# Fitting a minibinder to a glutaredoxin surface

The surface this binder covers lies where a loop of the target runs into a helix. The loop offers a tryptophan, the helix a tyrosine and an arginine, and a neighboring loop adds a stretch of accessible backbone. The target is a glutaredoxin domain-containing protein from Mycobacteriales, and its partner is a 63-residue minibinder.

Target sequence: MWFVTDNSKTPGNDASTATSSDDTAAPLTMYTTSWCGYCARLKTALRSQGIEWAEIDIEADPKAAEFVGSVNGGNHVVPTVLYSDGSTATNPSITQVREKLAAL

Starting binder sequence: QSKKDFSKSEIAMVEQQARFVHEARKNGEDEEFIAEIAENFIKKHPKYAEFFFEALEEIKKAQ

In silico complex, binder last:
Amino acid sequence: MWFVTDNSKTPGNDASTATSSDDTAAPLTMYTTSWCGYCARLKTALRSQGIEWAEIDIEADPKAAEFVGSVNGGNHVVPTVLYSDGSTATNPSITQVREKLAAL
Amino acid sequence: QSKKDFSKSEIAMVEQQARFVHEARKNGEDEEFIAEIAENFIKKHPKYAEFFFEALEEIKKAQ
């Protein structure tokens, strides 16, 4: 499970790279569950396109479930995608995700 | 247990799962994948089993 952790600062230019490489650089966050068929389908497409994402399992995170409900009329709909600009998309296609990321 | 025993959020979750299974089957997706998705849901949430199958039947009737 990936959480957004704001650790963008890295110590200097050491030989091993910008160390704290973490998932806060992911271009989108996917709210999921372990049994979600639509989520599995979208993740397969993202992987094939080389697109990174962070995941939050809403069954393990009550605040995440509440957030998903707030953008879906009270329903815990997955997948729900959160982009870096704060906008969301409910059950988007891979094409919709690609178009949104290109517009960011 | 039945639909009236569940919260609005639980109902939406089960109906989404049934809709996925119905649509995937209608579109001719891999039946082993579809069965696995449905079985994983039931194994994780056995209390929804009866409602899940009822929701599938309702979707089929609406088609």
């Amino acid at each position: 499970m990936w959480f957004v952790t704001d650790n963008s600062k890295t110590p200097g230019n050491d030989a091993s790279t910008a160390t704290s490489s973490d998932d806060t650089a992911a271009p989108l966050t996917m709210y999921t569950t372990s049994w979600c068929g639509y989520c599995a389908r979208l993740k397969t497409a993202l992987r094939s396109q080389g697109i990174e994402w962070a995941e939050i399992d809403i069954e393990a995170d009550p605040k995440a479930a509440e957030f998903v409900g707030s953008v879906n009329g009270g329903n815990h709909v997955v997948p729900t995608v959160l982009y870096s600009d704060g906008s969301t998309a409910t059950n988007p296609s891979i094409t919709q995700v690609r178009e949104k990321l290109a517009a960011l | 247990q039945s639909k009236k025993d569940f919260s609005k959020s639980e109902i939406a979750m089960v109906e989404q799962q049934a809709r996925f299974v119905h649509e995937a089957r209608k579109n001719g997706e891999d039946e082993e994948f579809i069965a696995e998705i449905a079985e994983n849901f039931i194994k994780k949430h056995p209390k929804y089993a009866e409602f899940f199958f009822e929701a599938l039947e309702e979707i089929k009737k609406a088609q």

In the starting design, the binder's Met13, Gln17, Phe41, Lys44 and His45 gather around the target's Trp35. The binder's first helix also brings Gln16, Phe20 and Glu23 to the target's Tyr38, while binder Glu29 forms a salt bridge with target Arg41.

Every structure here is a computed model, and every outcome is a prediction rather than a measurement. Each variant is built on the best design so far and compared with it, and its substitutions carry forward only if it takes that place.

## The first helix and the target's backbone

What happens if the binder's Gln17, which lies against target Trp35, changes to Arg, and its Ile37, against target Gly37, changes to Asn? The pair is expected to hurt. The model finds no convincing placement for the binder, so there are no new contacts to explain why.

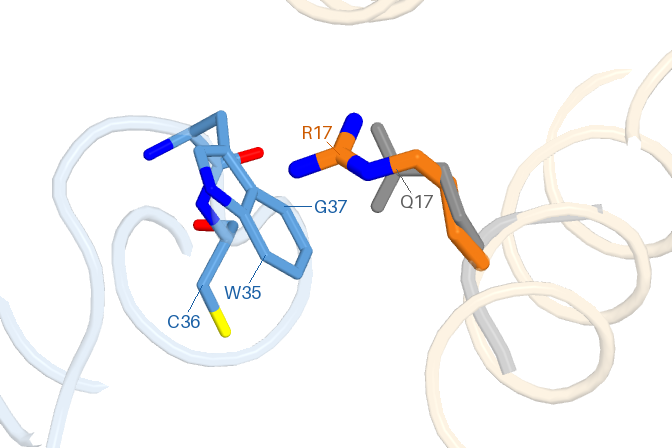
Gln17 to Arg is overlaid on the earlier pose, with the old side chain in gray, the new one in orange and target Trp35, Cys36 and Gly37 in blue. Here and below, any dashes link polar atoms that lie close in one sampled model; the text counts only contacts that most of the models share.

How about Gln16 to His with Gln17 to Glu? Gln16 touches target Tyr38 and hydrogen-bonds to the backbone of Val78, while Gln17 still rests on Trp35. This variant is expected to help greatly and becomes the best design so far. His16 keeps both contacts and adds target Val77. Glu17 touches target Trp35 and Cys36 and bonds to the backbone of Gly37, and the binder's Phe20 gains a backbone hydrogen bond with target Tyr38. Gly37 sits at the start of a helix, where free backbone NH groups often welcome a negative charge, so Glu may suit the spot, though either substitution could drive the gain.

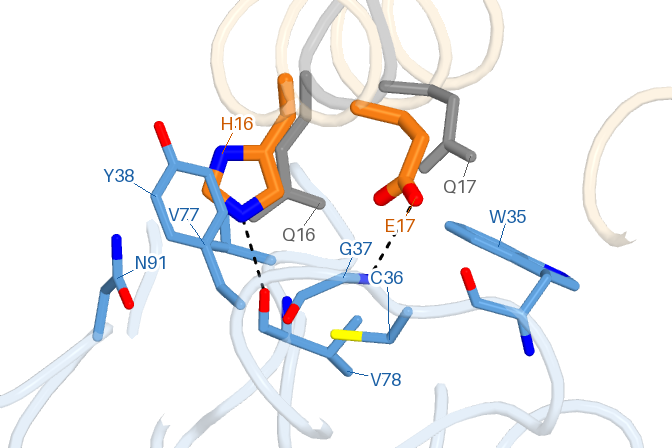
Gln16 to His and Gln17 to Glu are shown with target Trp35, Cys36, Gly37, Tyr38, Val77 and Val78.

## Around the target's Trp35 and Tyr38

What comes of Arg19 to Asn and His45 to Asn? Arg19 only grazes target Tyr38, whereas His45, in a binder loop, leans on target Trp35 and hydrogen-bonds to both it and Glu59. Together they are expected to help a great deal, and both carry forward. Asn19 bonds to Tyr38, Asn45 stays against Trp35 without either hydrogen bond, and the binder's Asn40 now bonds to the backbone of target Ser34. Phe20's backbone bond disappears. The smaller residue at 45 may let the second helix settle differently, but its share cannot be separated from Asn19's.

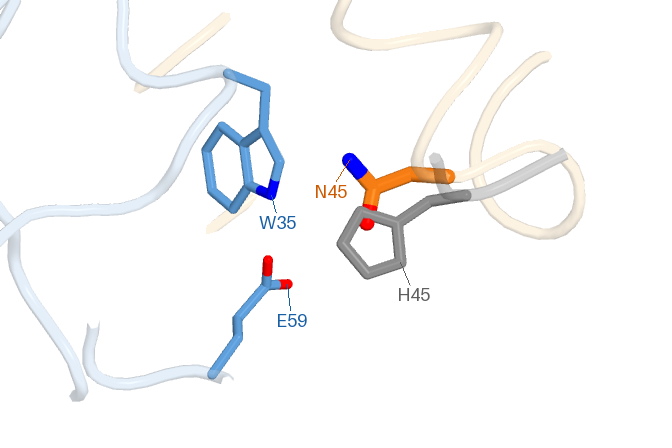
His45 to Asn is shown beside target Trp35 and Glu59.

What if His16 returns to Gln while Lys44 changes to Ala? At this stage His16 touches target Tyr38, Val77 and Asn91 and bonds to Val78, and Lys44 lies along target Trp35 and bonds to Ser34. The combination is expected to hurt badly. Gln16 keeps Tyr38 and Val78 but loses the other two, and Ala44 keeps only Trp35. Binder Asn40 also lets go of target Ser34, and binder Ala12 of target Asn75. Thinner contact in both regions is a plausible cause.

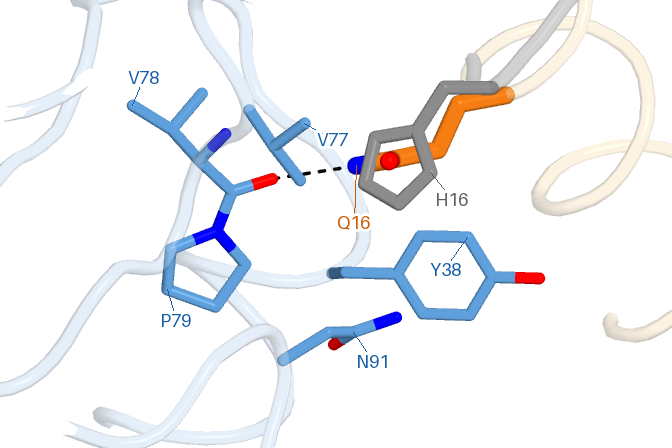
His16 to Gln appears among target Tyr38, Val77, Val78, Pro79 and Asn91.

How does the binder respond to Phe6 to Tyr and Glu17 to Gln? Phe6 has no lasting target contact, while Glu17 meets target Trp35, Cys36 and Gly37. This is expected to hurt substantially. Tyr6 stays off the target, and Gln17 bonds to the backbones of Trp35 and Gly37 but no longer rests on Cys36. Since Gln is nearly Glu's shape, the lost charge is a reasonable suspect, though Tyr6 could act indirectly.

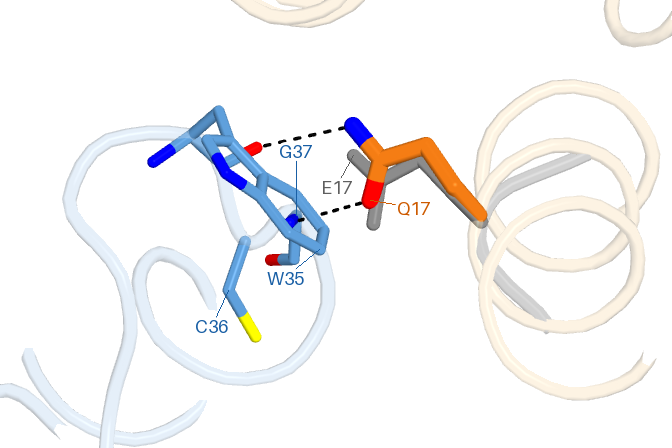
Glu17 to Gln is drawn with target Trp35, Cys36 and Gly37.

What about Lys44 to Ala with Asn45 to His? Both old residues touch target Trp35, and Lys44 also bonds to Ser34. The variant is expected to hurt. His45 regains its bond to target Glu59, but neither binder position 44 nor Asn40 holds Ser34 any longer, which suggests that Glu59 is a poor exchange here.

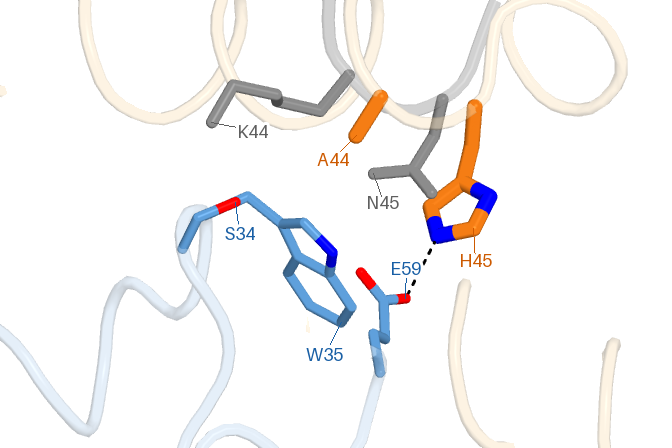
Asn45 to His and Lys44 to Ala are shown near target Ser34, Trp35 and Glu59.

Where do Ala12 to Leu and Phe20 to Ile lead? Ala12 sits against target Asn75, and Phe20 spans target Gly37, Tyr38 and Arg41. They are expected to hurt severely, and no reliable pose emerges. A branched Ile may fail to cover what a flat ring does, or Leu may crowd the target's loop.

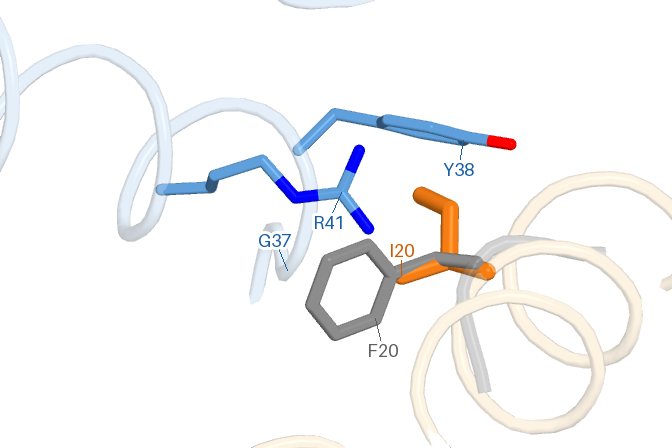
Phe20 to Ile is laid onto the earlier pose beside target Gly37, Tyr38 and Arg41.

What if two of the binder's contacts with target Trp35 become branched, through Lys44 to Thr and Asn45 to Ile? Lys44 also supplies a bond to target Ser34. This pair is expected to hurt considerably. Both new residues still touch Trp35, but Thr44 makes no bond to Ser34, and binder Ala12 leaves target Asn75. Simply touching the tryptophan appears insufficient.

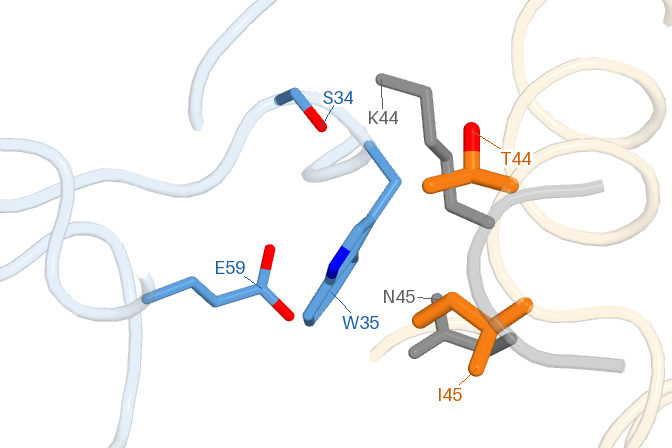
Lys44 to Thr and Asn45 to Ile appear with target Ser34, Trp35 and Glu59.

## Along the target's Asn75 to Val78 loop

How do Lys8 to Met and His16 to Phe fare? Lys8 just brushes target Asn75, while His16 nestles among target Tyr38, Val77 and Asn91 and bonds to Val78. The substitutions are expected to hurt greatly. The binder cannot be placed with confidence, but one possible reason is that Phe lacks the ring nitrogens with which His makes hydrogen bonds.

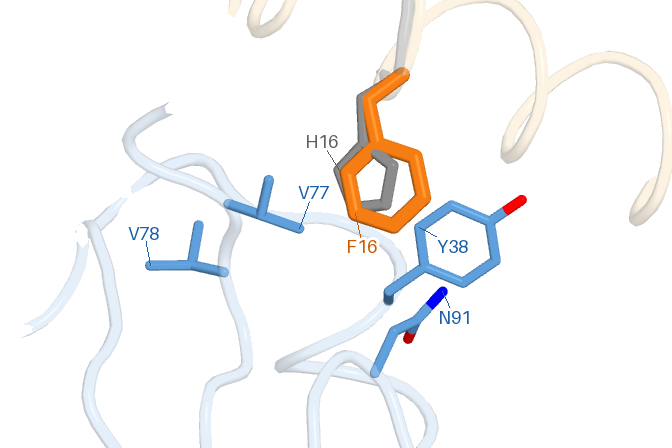
His16 to Phe is overlaid on the earlier pose with target Tyr38, Val77, Val78 and Asn91.

And His16 to Met with Glu17 to Trp? The old side chains bond to the target's backbone at Val78 and Gly37, respectively. This variant is expected to hurt badly and yields no dependable pose. Met is a poor hydrogen-bond partner and Trp is bulky and uncharged, so both backbone attachments may be lost.

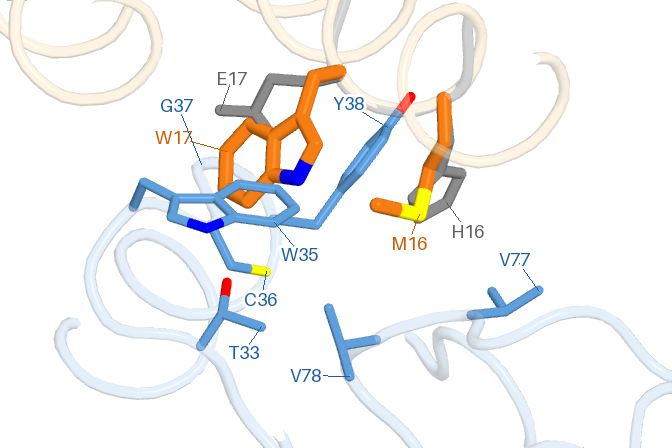
Glu17 to Trp and His16 to Met are placed on the earlier pose near target Trp35, Gly37, Tyr38, Val77 and Val78.

What follows from Ala12 to Asp and Phe41 to Gly, at binder positions resting on target Asn75 and Trp35? The change is expected to hurt a great deal. The binder shifts, leaving Asp12 grazing target Trp2 and Gly41 scarcely reaching Trp35. His16 loses target Val77 and Val78, and Asn40 loses target Ser34. New contacts, including binder Tyr48 on Trp35, apparently fail to compensate. Gly both removes a large ring and tends to loosen helices, which may contribute.

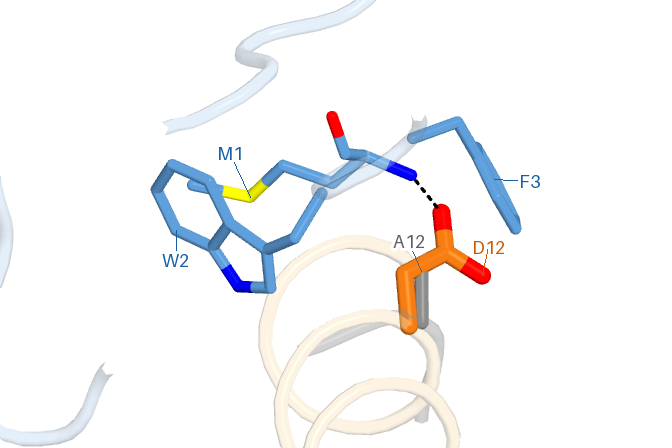
Ala12 to Asp is shown with target Met1, Trp2 and Phe3, with the old binder laid onto the new pose.

## From the target's Ser34 to its Arg41

What is the effect of Asn40 to Lys with Asn45 to His? Both asparagines touch target Trp35, and Asn40 bonds to the backbone of target Ser34. The pair is expected to hurt. Lys40 keeps Trp35 but loses Ser34, His45 bonds to target Trp35 and Glu59, and Phe20's backbone bond with target Tyr38 returns. As before, His45 coincides with a missing bond from position 40 to Ser34, hinting that where bonds form matters more than how many do.

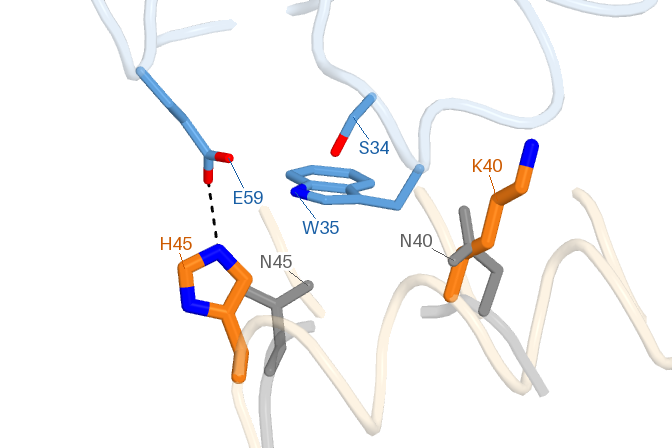
Asn45 to His and Asn40 to Lys are drawn beside target Ser34, Trp35 and Glu59.

What if Glu23, which bonds to target Tyr38, changes to Leu, and Ala24, at the fringe of target Arg41, changes to Asp? This is expected to hurt severely, with no trustworthy pose to inspect. Leu cannot make the side-chain bond to Tyr38, and Asp is less comfortable in a helix than Ala, so either could be responsible.

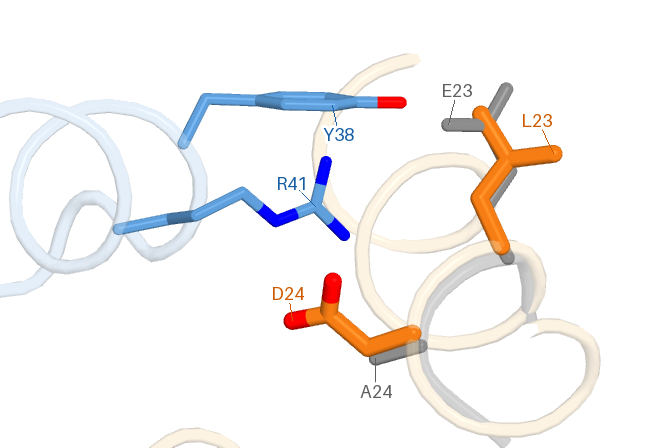
Ala24 to Asp and Glu23 to Leu are overlaid on the earlier pose with target Tyr38 and Arg41.

How about two nonpolar replacements, Glu17 to Met and Asn19 to Leu? Glu17 bonds to the backbone of target Gly37, and Asn19 to target Tyr38. They are expected to hurt substantially. The model settles on no clear arrangement, possibly because neither side chain can replace those hydrogen bonds.

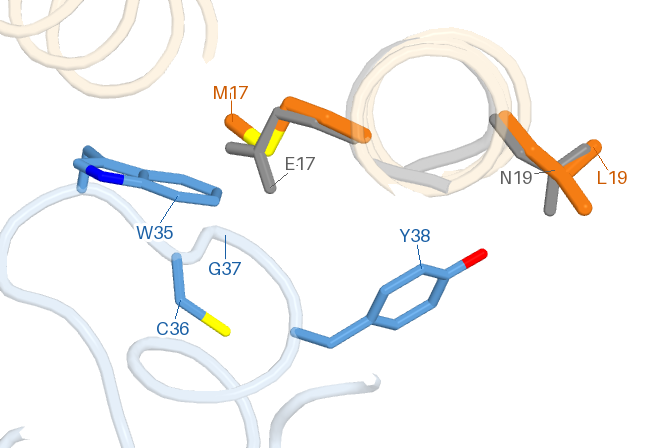
Glu17 to Met and Asn19 to Leu are laid onto the earlier pose near target Trp35, Cys36, Gly37 and Tyr38.

What do Asn27 to Asp and Phe33 to Trp bring? Asn27 has no consistent target contact, and Phe33, on the second helix, rests on target Ala40. The variant is expected to help, and it becomes the best design so far. Asp27 forms a salt bridge with target Arg41, while Trp33 covers both Ala40 and Arg41. An arginine can pair with an acid and lie against an aromatic ring, so both substitutions may contribute.

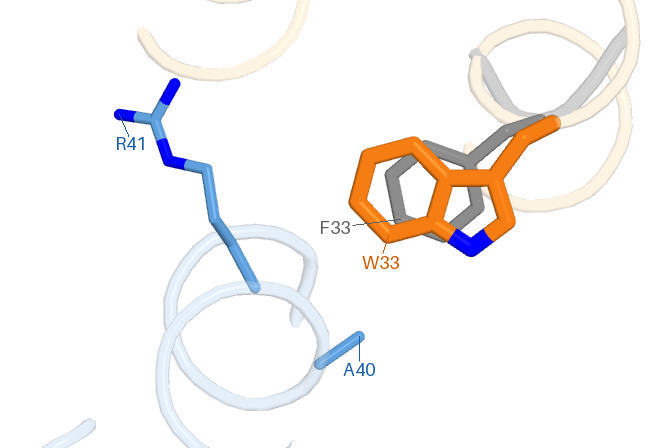
Phe33 to Trp is shown against target Ala40 and Arg41.

## The connecting loop and the helices on either side

What happens with Asp30 to Ser and Glu31 to Tyr, where the binder's loop enters its second helix and neither residue steadily touches the target? They are expected to make little difference and are not kept. The new side chains also stay clear of the target, which probably explains the result.

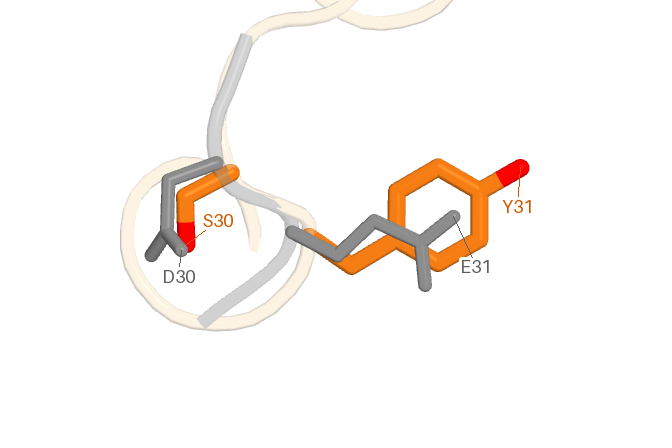
Asp30 to Ser and Glu31 to Tyr are shown with no target residue close enough to draw.

How do Glu23 to Asp and Asn40 to Lys compare? Glu23 bonds to target Tyr38, and Asn40 to the backbone of target Ser34. The pair is expected neither to help nor to hurt appreciably, so it is not carried forward. Both bonds survive with added packing, and binder Asn19 and Phe20 gain backbone bonds with Tyr38, but Lys44 loses its bond to Ser34. These changes may cancel out. The tolerance of Lys40 here casts suspicion on His45 in their earlier pairing, although the surrounding sequence differs.

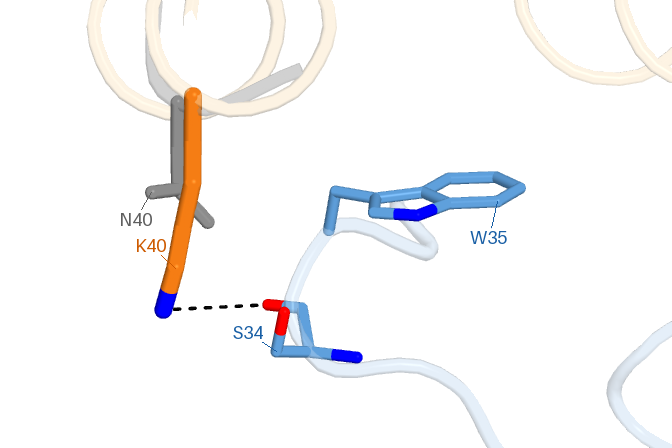
Asn40 to Lys is drawn with target Ser34 and Trp35.

## The whole interface

The best design overall combines Gln16 to His, Gln17 to Glu, Arg19 to Asn, Asn27 to Asp, Phe33 to Trp and His45 to Asn. It is predicted to bind far better than the starting design, and its interface is modeled with confidence.

Final binder sequence: QSKKDFSKSEIAMVEHEANFVHEARKDGEDEEWIAEIAENFIKKNPKYAEFFFEALEEIKKAQ

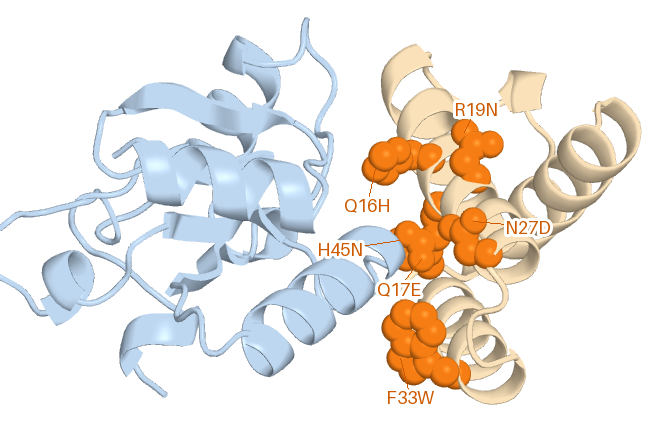
The final complex shows the target in pale blue and the binder in pale orange, with side chains that differ from the start as orange spheres.

Because the substitutions come in pairs, preferences at single positions remain inferences. On the binder's first helix, the predictions favor polar side chains that reach the target's backbone: His at 16 for Val78 and a negatively charged Glu at 17 for Gly37. They also favor an aromatic Phe at 20 across target Gly37, Tyr38 and Arg41, and a hydrogen-bonding acid, Glu or Asp, at 23 for Tyr38.

Around target Arg41, they favor acids at binder positions 27 and 29 and a broad ring at 33. Around target Trp35, the favored arrangement keeps binder Met13, Phe41 and Lys44, with a small polar Asn at 45 and hydrogen bonds to target Ser34 from position 40 or 44. The changes they argue against are nonpolar replacements at binder positions 16, 17 and 23, removing the negative charge at 17, removing the rings at 20 and 41, and giving up the target's Ser34 for a bond to its Glu59.